# Refining a minibinder against a TfoX family protein

The target is a TfoX family protein from Hyphomicrobiales.

Target sequence: MDDGTIELLREFCEPLGPVAFKRMFGGWGLMAEGRMFALVAGDVLHFKVDDESAGFYEARGLERFAYTTKGGRRTVMSYARAPEEVFDDPDAFAERAQAAIAAARRTALAAAEPRRRARRPAFPVE

Starting binder sequence: MKEKEIIEEIYELLLDAFKENGANDKAENFSFTFYLMSSNKKVSVEKMLAFLKPNYKILLEVIKEKQ

Predicted structure:
Amino acid sequence: MDDGTIELLREFCEPLGPVAFKRMFGGWGLMAEGRMFALVAGDVLHFKVDDESAGFYEARGLERFAYTTKGGRRTVMSYARAPEEVFDDPDAFAERAQAAIAAARRTALAAAEPRRRARRPAFPVE
Amino acid sequence: MKEKEIIEEIYELLLDAFKENGANDKAENFSFTFYLMSSNKKVSVEKMLAFLKPNYKILLEVIKEKQ
Repeated sequence: MDDGTIELLREFCEPLGPVAFKRMFGGWGLMAEGRMFALVAGDVLHFKVDDESAGFYEARGLERFAYTTKGGRRTVMSYARAPEEVFDDPDAFAERAQAAIAAARRTALAAAEPRRRARRPAFPVE
Repeated sequence: MKEKEIIEEIYELLLDAFKENGANDKAENFSFTFYLMSSNKKVSVEKMLAFLKPNYKILLEVIKEKQ
């Protein structure tokens, strides 16, 4: 993704509060609240999704980011392609980004719950 | 077997272990970072191995917490 587009996204992120743009081996990770809520891979922006937010992307045919390793294993991530209007409409961008921040927050809370349950003896020999 | 093939096998084993132990958020972050590294021709085999080692330690902690 070119530098001009990244700078546009930085401007669009200003109303969201602190957002860190982390360069990652030719891609980008957008971080809020210590969690990644968006990623850029192959010049395509993707937003974090979970069960509550996935329907928006599915209804629009917006695909999840996926890749295949040389061993042939396909990985589908919980990030979906951003709708094109987010690049032309800062309010559309903010709406999608805030939904993604919320999805990342919910996912992190769910991960903490298994840790609490793992301290209970339900796991030791299962 | 070439070094890169071996590294990819280690990656796959770690990815599977993260998923089997319920650490799907860690698995996703691990998988995405490895994908970016493996897609970048400037990233050496040594750097890919250096990324895998700390993730093995994180996996051991995940397994320990599950017990």

All structures and effects on binding described here are computed predictions, not measurements.

## Round 1

Carrying serine 31 to threonine, the binder is predicted to bind better than the starting design. In the binder's second helix, Ser31 hydrogen-bonds to target Tyr67, whereas Thr31 rests against both Tyr67 and Met77. The added methyl group probably suits this nonpolar patch. Elsewhere, binder Tyr11 gains contact with target Tyr67, while binder Glu12 loses its salt bridge to target Arg73. This variant becomes the template, the best design so far and the basis for further substitutions.

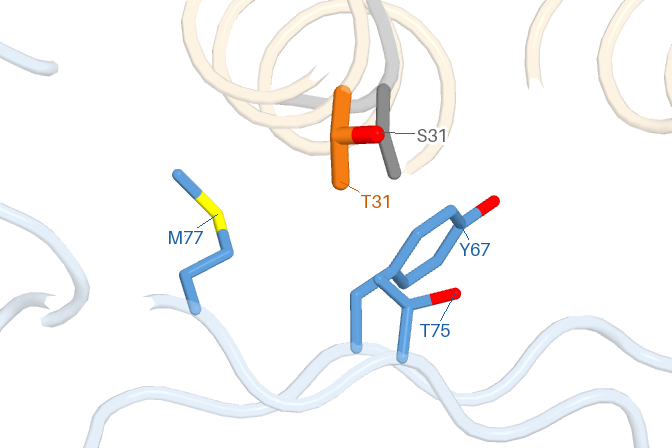
Serine 31 to threonine, with the old side chain gray, the new one orange, and target Tyr67, Thr75 and Met77 blue. These views use one predicted model apiece and draw its polar contacts as dashes; the text follows the consensus of the predictions, so the two can differ.

## Round 2

Assessed with glutamate 28 to aspartate and tyrosine 35 to threonine, the binder is predicted to underperform the template by a wide margin. On helix 2, Glu28 forms a salt bridge with target Lys48 and hydrogen-bonds to Ser78, while binder Tyr35 lies against target Phe65 and Tyr67. The variant cannot be placed reliably. Either aspartate's shorter reach or the missing aromatic ring could be responsible, and neither substitution is kept.

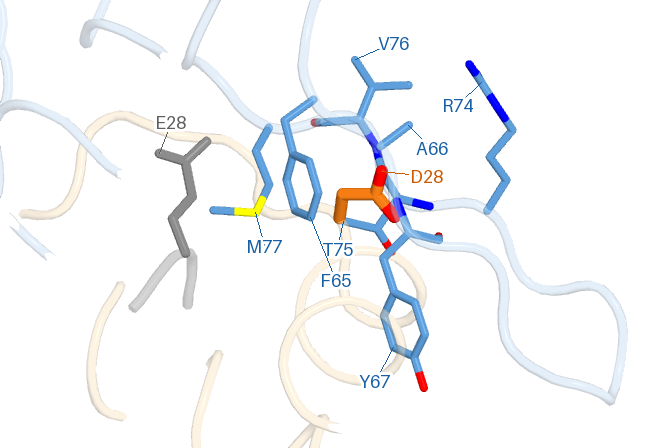
Glutamate 28 to aspartate, overlaid on the template's pose near target Phe65, Tyr67 and Met77.

## Round 3

With tyrosine 11 to alanine and asparagine 29 to lysine, the modelled association seems to deteriorate, so the template stays. Binder Tyr11, in helix 1, covers target Tyr67 and Thr69, whereas binder Asn29 only grazes target Met36 and Tyr79. Losing the tyrosine ring looks the likelier cost, but the variant's position is too uncertain to confirm this.

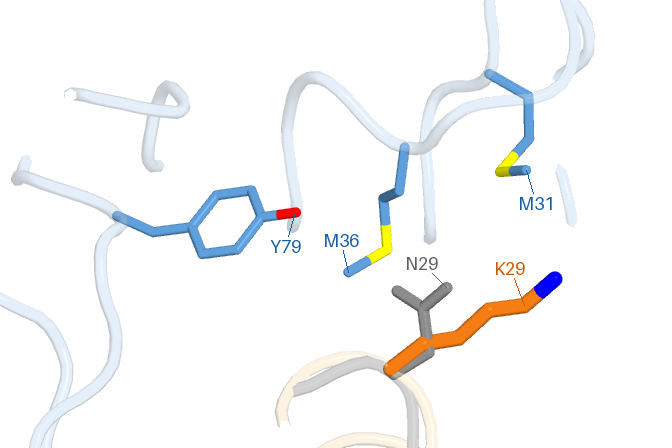
Asparagine 29 to lysine, beside target Met31, Met36 and Tyr79.

## Round 4

Carrying aspartate 25 to valine and methionine 37 to isoleucine, the binder is expected to bind far worse than the template. Both sites are in helix 2, where Asp25 pairs with target Lys48 and binder Met37 leans on target Phe25. No dependable arrangement emerges for the variant. Valine cannot form the salt bridge, and branched isoleucine may fit the ring less well than flexible methionine. Both are dropped.

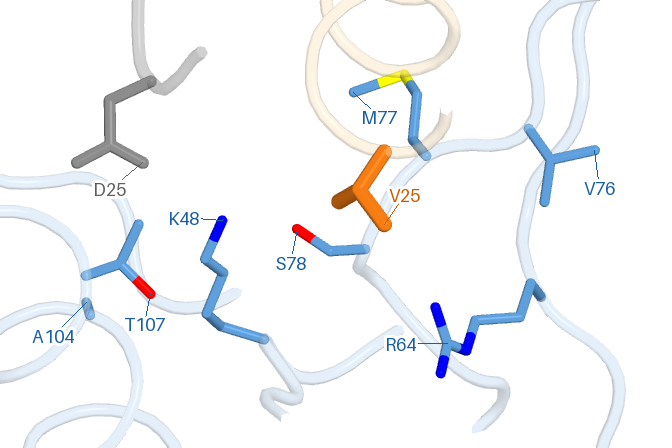
Aspartate 25 to valine, superimposed on the template's pose near target Lys48, Met77 and Ser78.

## Round 5

Assessed with leucine 36 to phenylalanine and serine 38 to tyrosine, the binder underperforms the template in the prediction and is set aside. Binder Leu36 sits against target Met24 and Gly27, and binder Ser38 hydrogen-bonds to target Tyr67. Large rings may crowd this stretch of helix 2, although there is no trustworthy model of their contacts.

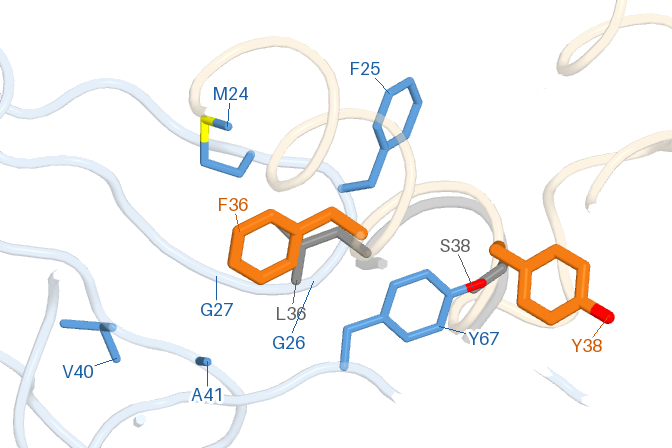
Leucine 36 to phenylalanine and serine 38 to tyrosine, with target Met24, Phe25, Gly27 and Tyr67.

## Round 6

With serine 38 to aspartate and glutamate 65 to lysine, the predicted association seems to deteriorate sharply. Binder Glu65, in helix 3, has no lasting contact with the target, whereas Asp38 puts a charge where serine hydrogen-bonds to target Tyr67. Partly burying that charge could be costly, but the variant's placement is unresolved and an effect of the lysine cannot be excluded. The template is unchanged.

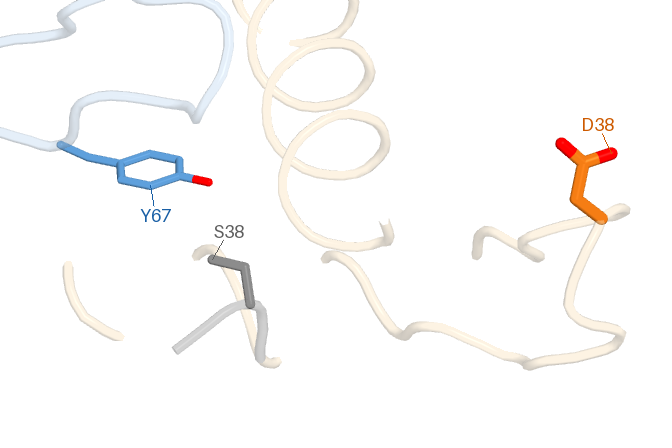
Serine 38 to aspartate, overlaid on the template's pose beside target Tyr67.

## Round 7

Carrying asparagine 29 to tyrosine and serine 38 to leucine, the binder is predicted to bind much like the template. Binder Tyr29 settles against target Met24 and Met36, where asparagine offers little, while binder Leu38 gives up the hydrogen bond to target Tyr67 and merely brushes it. A gain and a loss may cancel, or both may matter little. Neither substitution is carried forward.

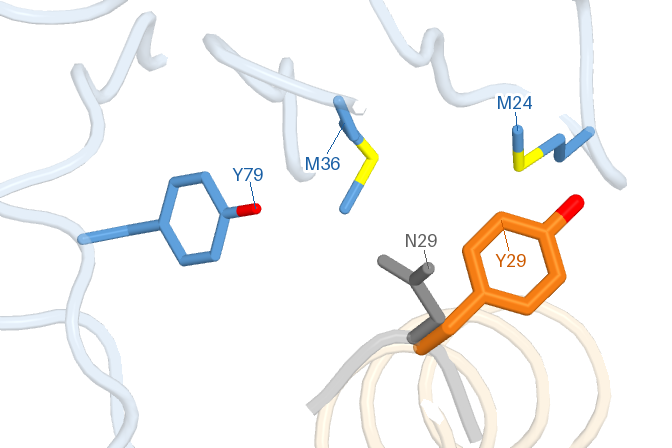
Asparagine 29 to tyrosine, with target Met24, Met36 and Tyr79.

## Round 8

Assessed with leucine 36 to valine and glutamate 65 to histidine, the binder is computed to perform like the template, which stays. Binder Val36 keeps contact with target Met24 and exchanges Gly27 for Phe25, so a smaller side chain appears acceptable here. Binder His65, like the glutamate, finds no consistent partner. The hydrogen bond from binder Ser38 to target Tyr67 disappears, again without an evident net cost.

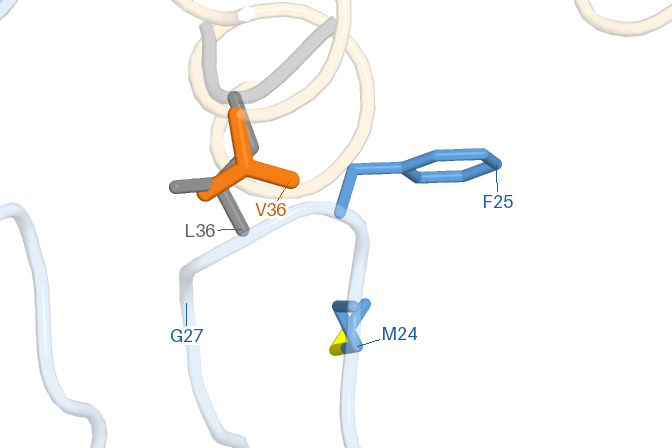
Leucine 36 to valine, beside target Met24, Phe25 and Gly27.

## Round 9

With glycine 22 to isoleucine and phenylalanine 32 to leucine, the modelled association seems to weaken. Binder Gly22, in a loop, scarcely reaches target Ala111. Binder Phe32, on helix 2, nestles among target Met24, Trp28, Met36, Leu39, Val40, Ala41 and Met77. Leucine may underfill this hydrophobic pocket, and replacing glycine may strain the loop, but no reliable complex is available to distinguish the two. Both are discarded.

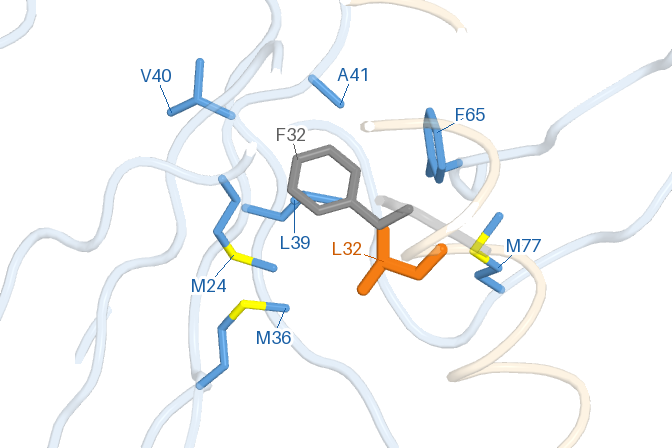
Phenylalanine 32 to leucine, among target Met24, Met36, Leu39, Ala41 and Met77.

## Round 10

Carrying threonine 33 to isoleucine and leucine 36 to asparagine, the binder is predicted to bind better than the template. On helix 2, Thr33 touches target Met24 and Phe25, while the more hydrophobic Ile33 contacts Met24 alone. Binder Asn36 loses leucine's contact with target Gly27 but stays against Met24 and adds a hydrogen bond to its backbone. A polar side chain can suit a greasy patch when it finds such a partner. Binder Glu8 also gains a hydrogen bond to target Tyr67. The credit cannot be divided, and both substitutions enter the template.

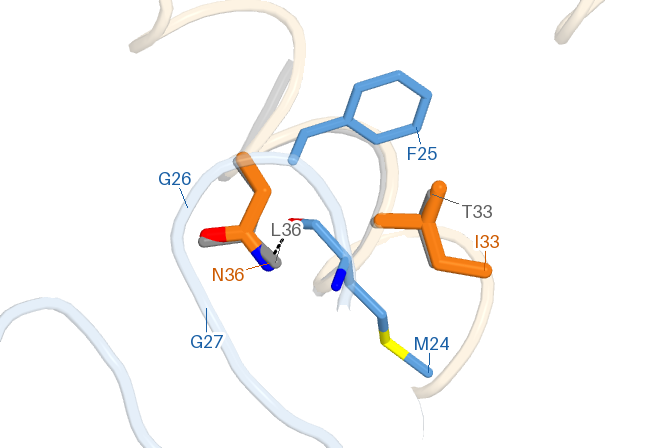
Leucine 36 to asparagine and threonine 33 to isoleucine, with target Met24, Phe25, Gly26 and Gly27.

## Round 11

Assessed with glutamate 28 to alanine and phenylalanine 32 to asparagine, the binder is predicted to fall far short of the template. Alanine cannot reproduce glutamate's bonds to target Lys48 and Ser78, and asparagine offers a small polar group to the pocket around target Leu39 and Met77. Either loss might explain why no convincing complex is found. Neither substitution is retained.

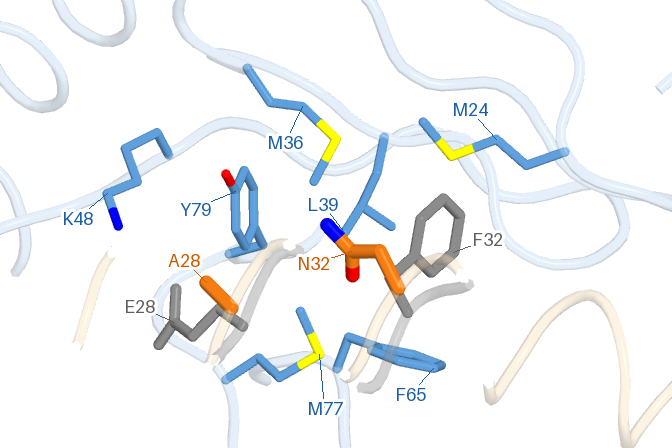
Phenylalanine 32 to asparagine and glutamate 28 to alanine, overlaid on the template's pose near target Met24, Leu39, Lys48 and Met77.

## Round 12

With leucine 15 to methionine and valine 43 to glutamate, the computed association seems to deteriorate greatly, and the template stands. Binder Leu15, in helix 1, only skims target Thr75, while binder Val43, in a loop, lies against target Phe25. A carboxylate is probably a poor neighbour for that ring, though methionine could also disturb the binder's own packing. The variant's contacts remain uncertain.

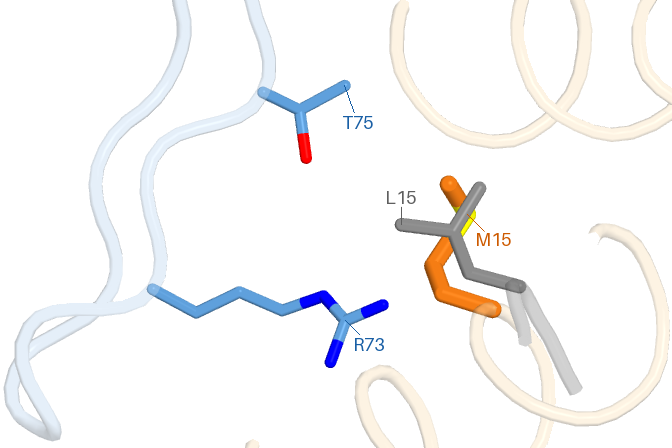
Leucine 15 to methionine, near target Arg73 and Thr75.

## Round 13

Carrying glutamate 8 to alanine and methionine 37 to phenylalanine, the binder is expected to bind far worse than the template. From helix 1, Glu8 lies along target Thr69 and Lys70, hydrogen-bonding to Tyr67 and the Lys70 backbone, and alanine keeps none of this. Binder Phe37 still meets target Phe25, but binder Asn40 loses its hydrogen bond to that residue's backbone. The salt bridge from binder Asp25 to target Lys48 also goes. These scattered polar losses plausibly explain the drop, and the pair is rejected.

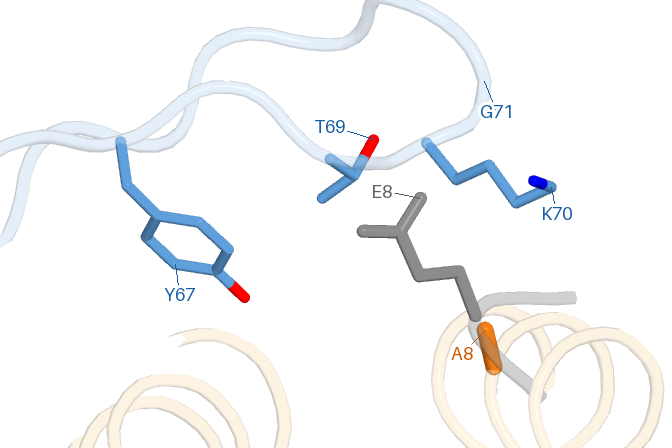
Glutamate 8 to alanine, with target Tyr67, Thr69, Lys70 and Gly71.

## Round 14

Assessed with glutamate 5 to methionine and glutamate 8 to aspartate, the binder is predicted to underperform the template. In helix 1, Met5 rests on target Lys70, which Glu5 hardly reaches. Binder Asp8 retains the contact with target Thr69 and the bond to the Lys70 backbone, but loses the packing against Lys70 and the bond to Tyr67. Shorter reach, or less negative charge near the lysine, may account for the decline. The template remains.

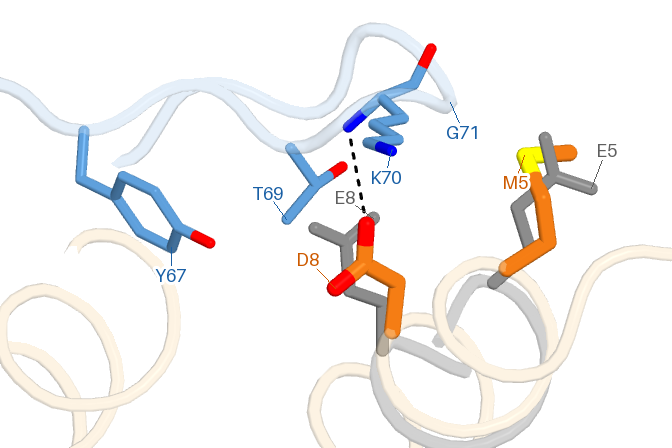
Glutamate 8 to aspartate and glutamate 5 to methionine, beside target Tyr67, Thr69, Lys70 and Gly71.

## Round 15

With serine 39 to asparagine and proline 54 to valine, the predicted association seems to improve greatly. Neither binder position, in helices 2 and 3 respectively, has a persistent target contact before or after. Binder Asn36 gains contact with target Phe25, while binder Glu8 loses its bond to target Tyr67 and binder Glu12 its packing against target Thr69. These shifts do not explain the gain. Removing a proline may steady helix 3, but that substitution is not tested alone. Both join the template.

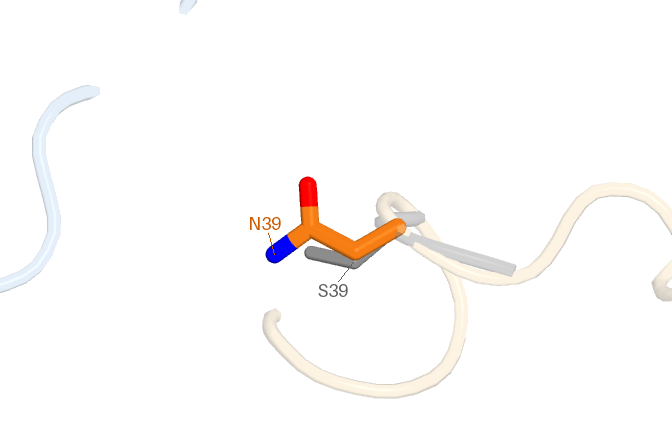
Serine 39 to asparagine, with no target residue near enough to be drawn.

## Round 16

Carrying lysine 2 to threonine and asparagine 29 to glutamate, the binder is predicted to bind about as well as the template, which is retained. Binder position 2 stays out of the interface. Unlike the loosely engaged asparagine, Glu29 forms a salt bridge with target Lys22 and touches Met24. However, binder Asp25 loses its bridge to target Lys48, and binder Thr31 and Phe32 shed some packing, so the changes may offset each other.

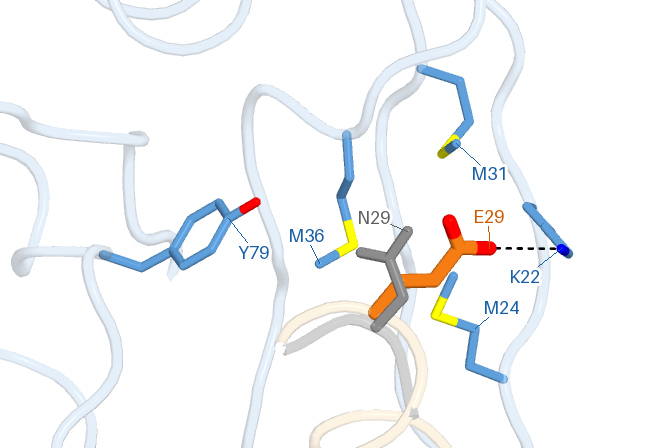
Asparagine 29 to glutamate, with target Lys22, Met24, Met36 and Tyr79.

## Round 17

Assessed with leucine 14 to isoleucine and threonine 31 to alanine, the binder is computed to underperform the template. Binder position 14, in helix 1, has no regular target partner with either side chain. Thr31 fits against target Tyr67 and Met77, which Ala31 only just reaches. This agrees with round 1 in suggesting that threonine's bulk is useful, although an internal effect of Ile14 is possible. Neither substitution is kept.

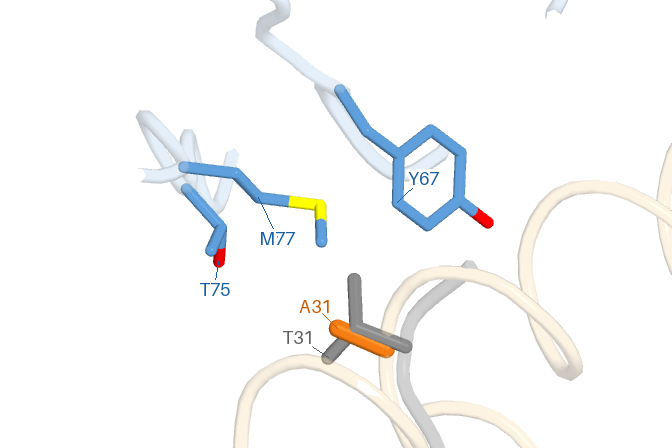
Threonine 31 to alanine, beside target Tyr67, Thr75 and Met77.

## Round 18

With glutamate 8 to aspartate and phenylalanine 32 to lysine, the modelled association seems to deteriorate severely. In the template, Glu8 hydrogen-bonds to the backbone of target Lys70 and Gly71, and binder Phe32 fills the hydrophobic pocket. The variant has no well-defined placement. Burying lysine's charge is probably expensive, and shortening the acid may add to the cost. The template stays.

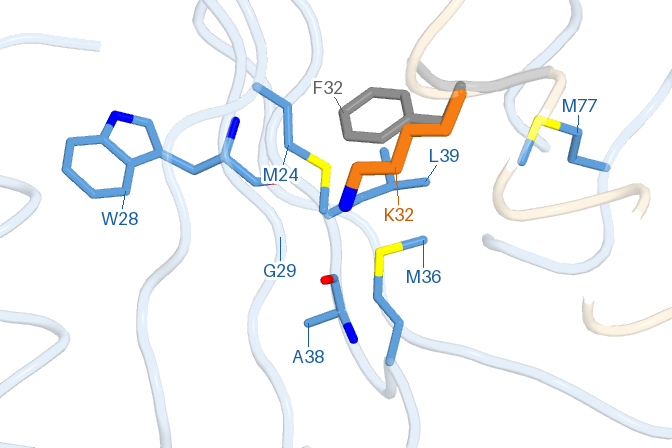
Phenylalanine 32 to lysine, superimposed on the template's pose among target Met24, Trp28, Met36, Leu39 and Met77.

## Round 19

Carrying glycine 22 to alanine and asparagine 36 to histidine, the binder is predicted to bind far worse than the template. Binder Asn36 bonds to the backbone of target Met24 and lies against Met24 and Phe25, a fit that the larger histidine may not reproduce. Binder Gly22 has no stable target contact, but its loop may need glycine's flexibility. Without a reliable model the cause stays open, and both are dropped.

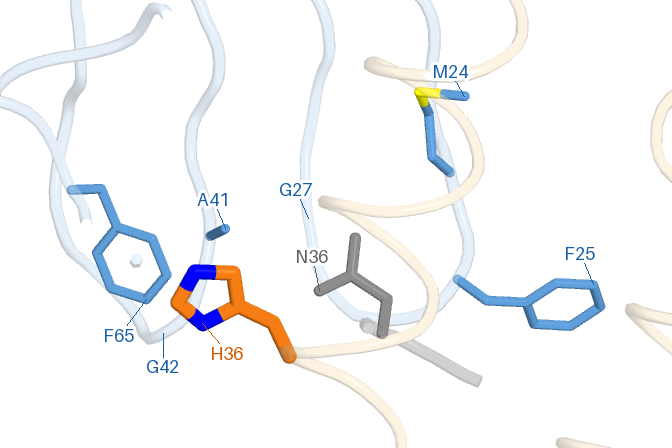
Asparagine 36 to histidine, near target Met24, Phe25 and Gly27.

## The best design

The template from round 15 is the best overall and is predicted to bind far better than the starting design. It carries serine 31 to threonine, threonine 33 to isoleucine, leucine 36 to asparagine, serine 39 to asparagine and proline 54 to valine.

Final binder sequence: MKEKEIIEEIYELLLDAFKENGANDKAENFTFIFYNMSNNKKVSVEKMLAFLKVNYKILLEVIKEKQ

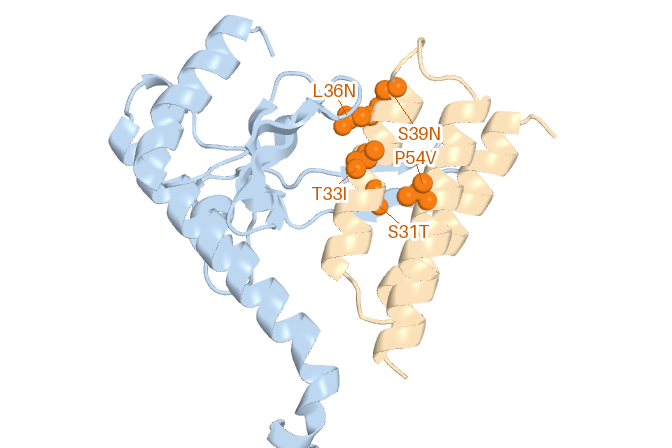
The whole final complex, with the target pale blue, the binder pale orange and side chains that differ from the start as orange spheres.

## What this target wants from a binder

The predictions favor a hydrophobic centre on binder helix 2. Phe32 fills the pocket lined by target Met24, Trp28, Met36, Leu39 and Met77, with binder Thr31 and Tyr35 against target Tyr67. Nonpolar binder Ile33, Met37 and Val43 gather around target Phe25, while the compact binder Asn36 bonds to the backbone of target Met24.

Around this centre, they favor acidic side chains: binder Asp25 and Glu28 facing target Lys48, binder Asp16 facing target Arg73, and a full-length Glu8 reaching the target's Lys70 loop, with binder Tyr11 packed nearby. Binder Asn39 and Val54 are favored as a pair despite having no steady target contact, whereas added contacts at binder position 29 bring no net gain in the pairs tried.

The predictions disfavor a smaller or polar residue at binder position 32, shortened side chains at 8, 11, 28, 31 or 35, rings at 36, negative charge at 38 or 43, and the tested replacements of Gly22, Asp25 and Met37. These cautions all come from paired substitutions, so each position's share remains an inference.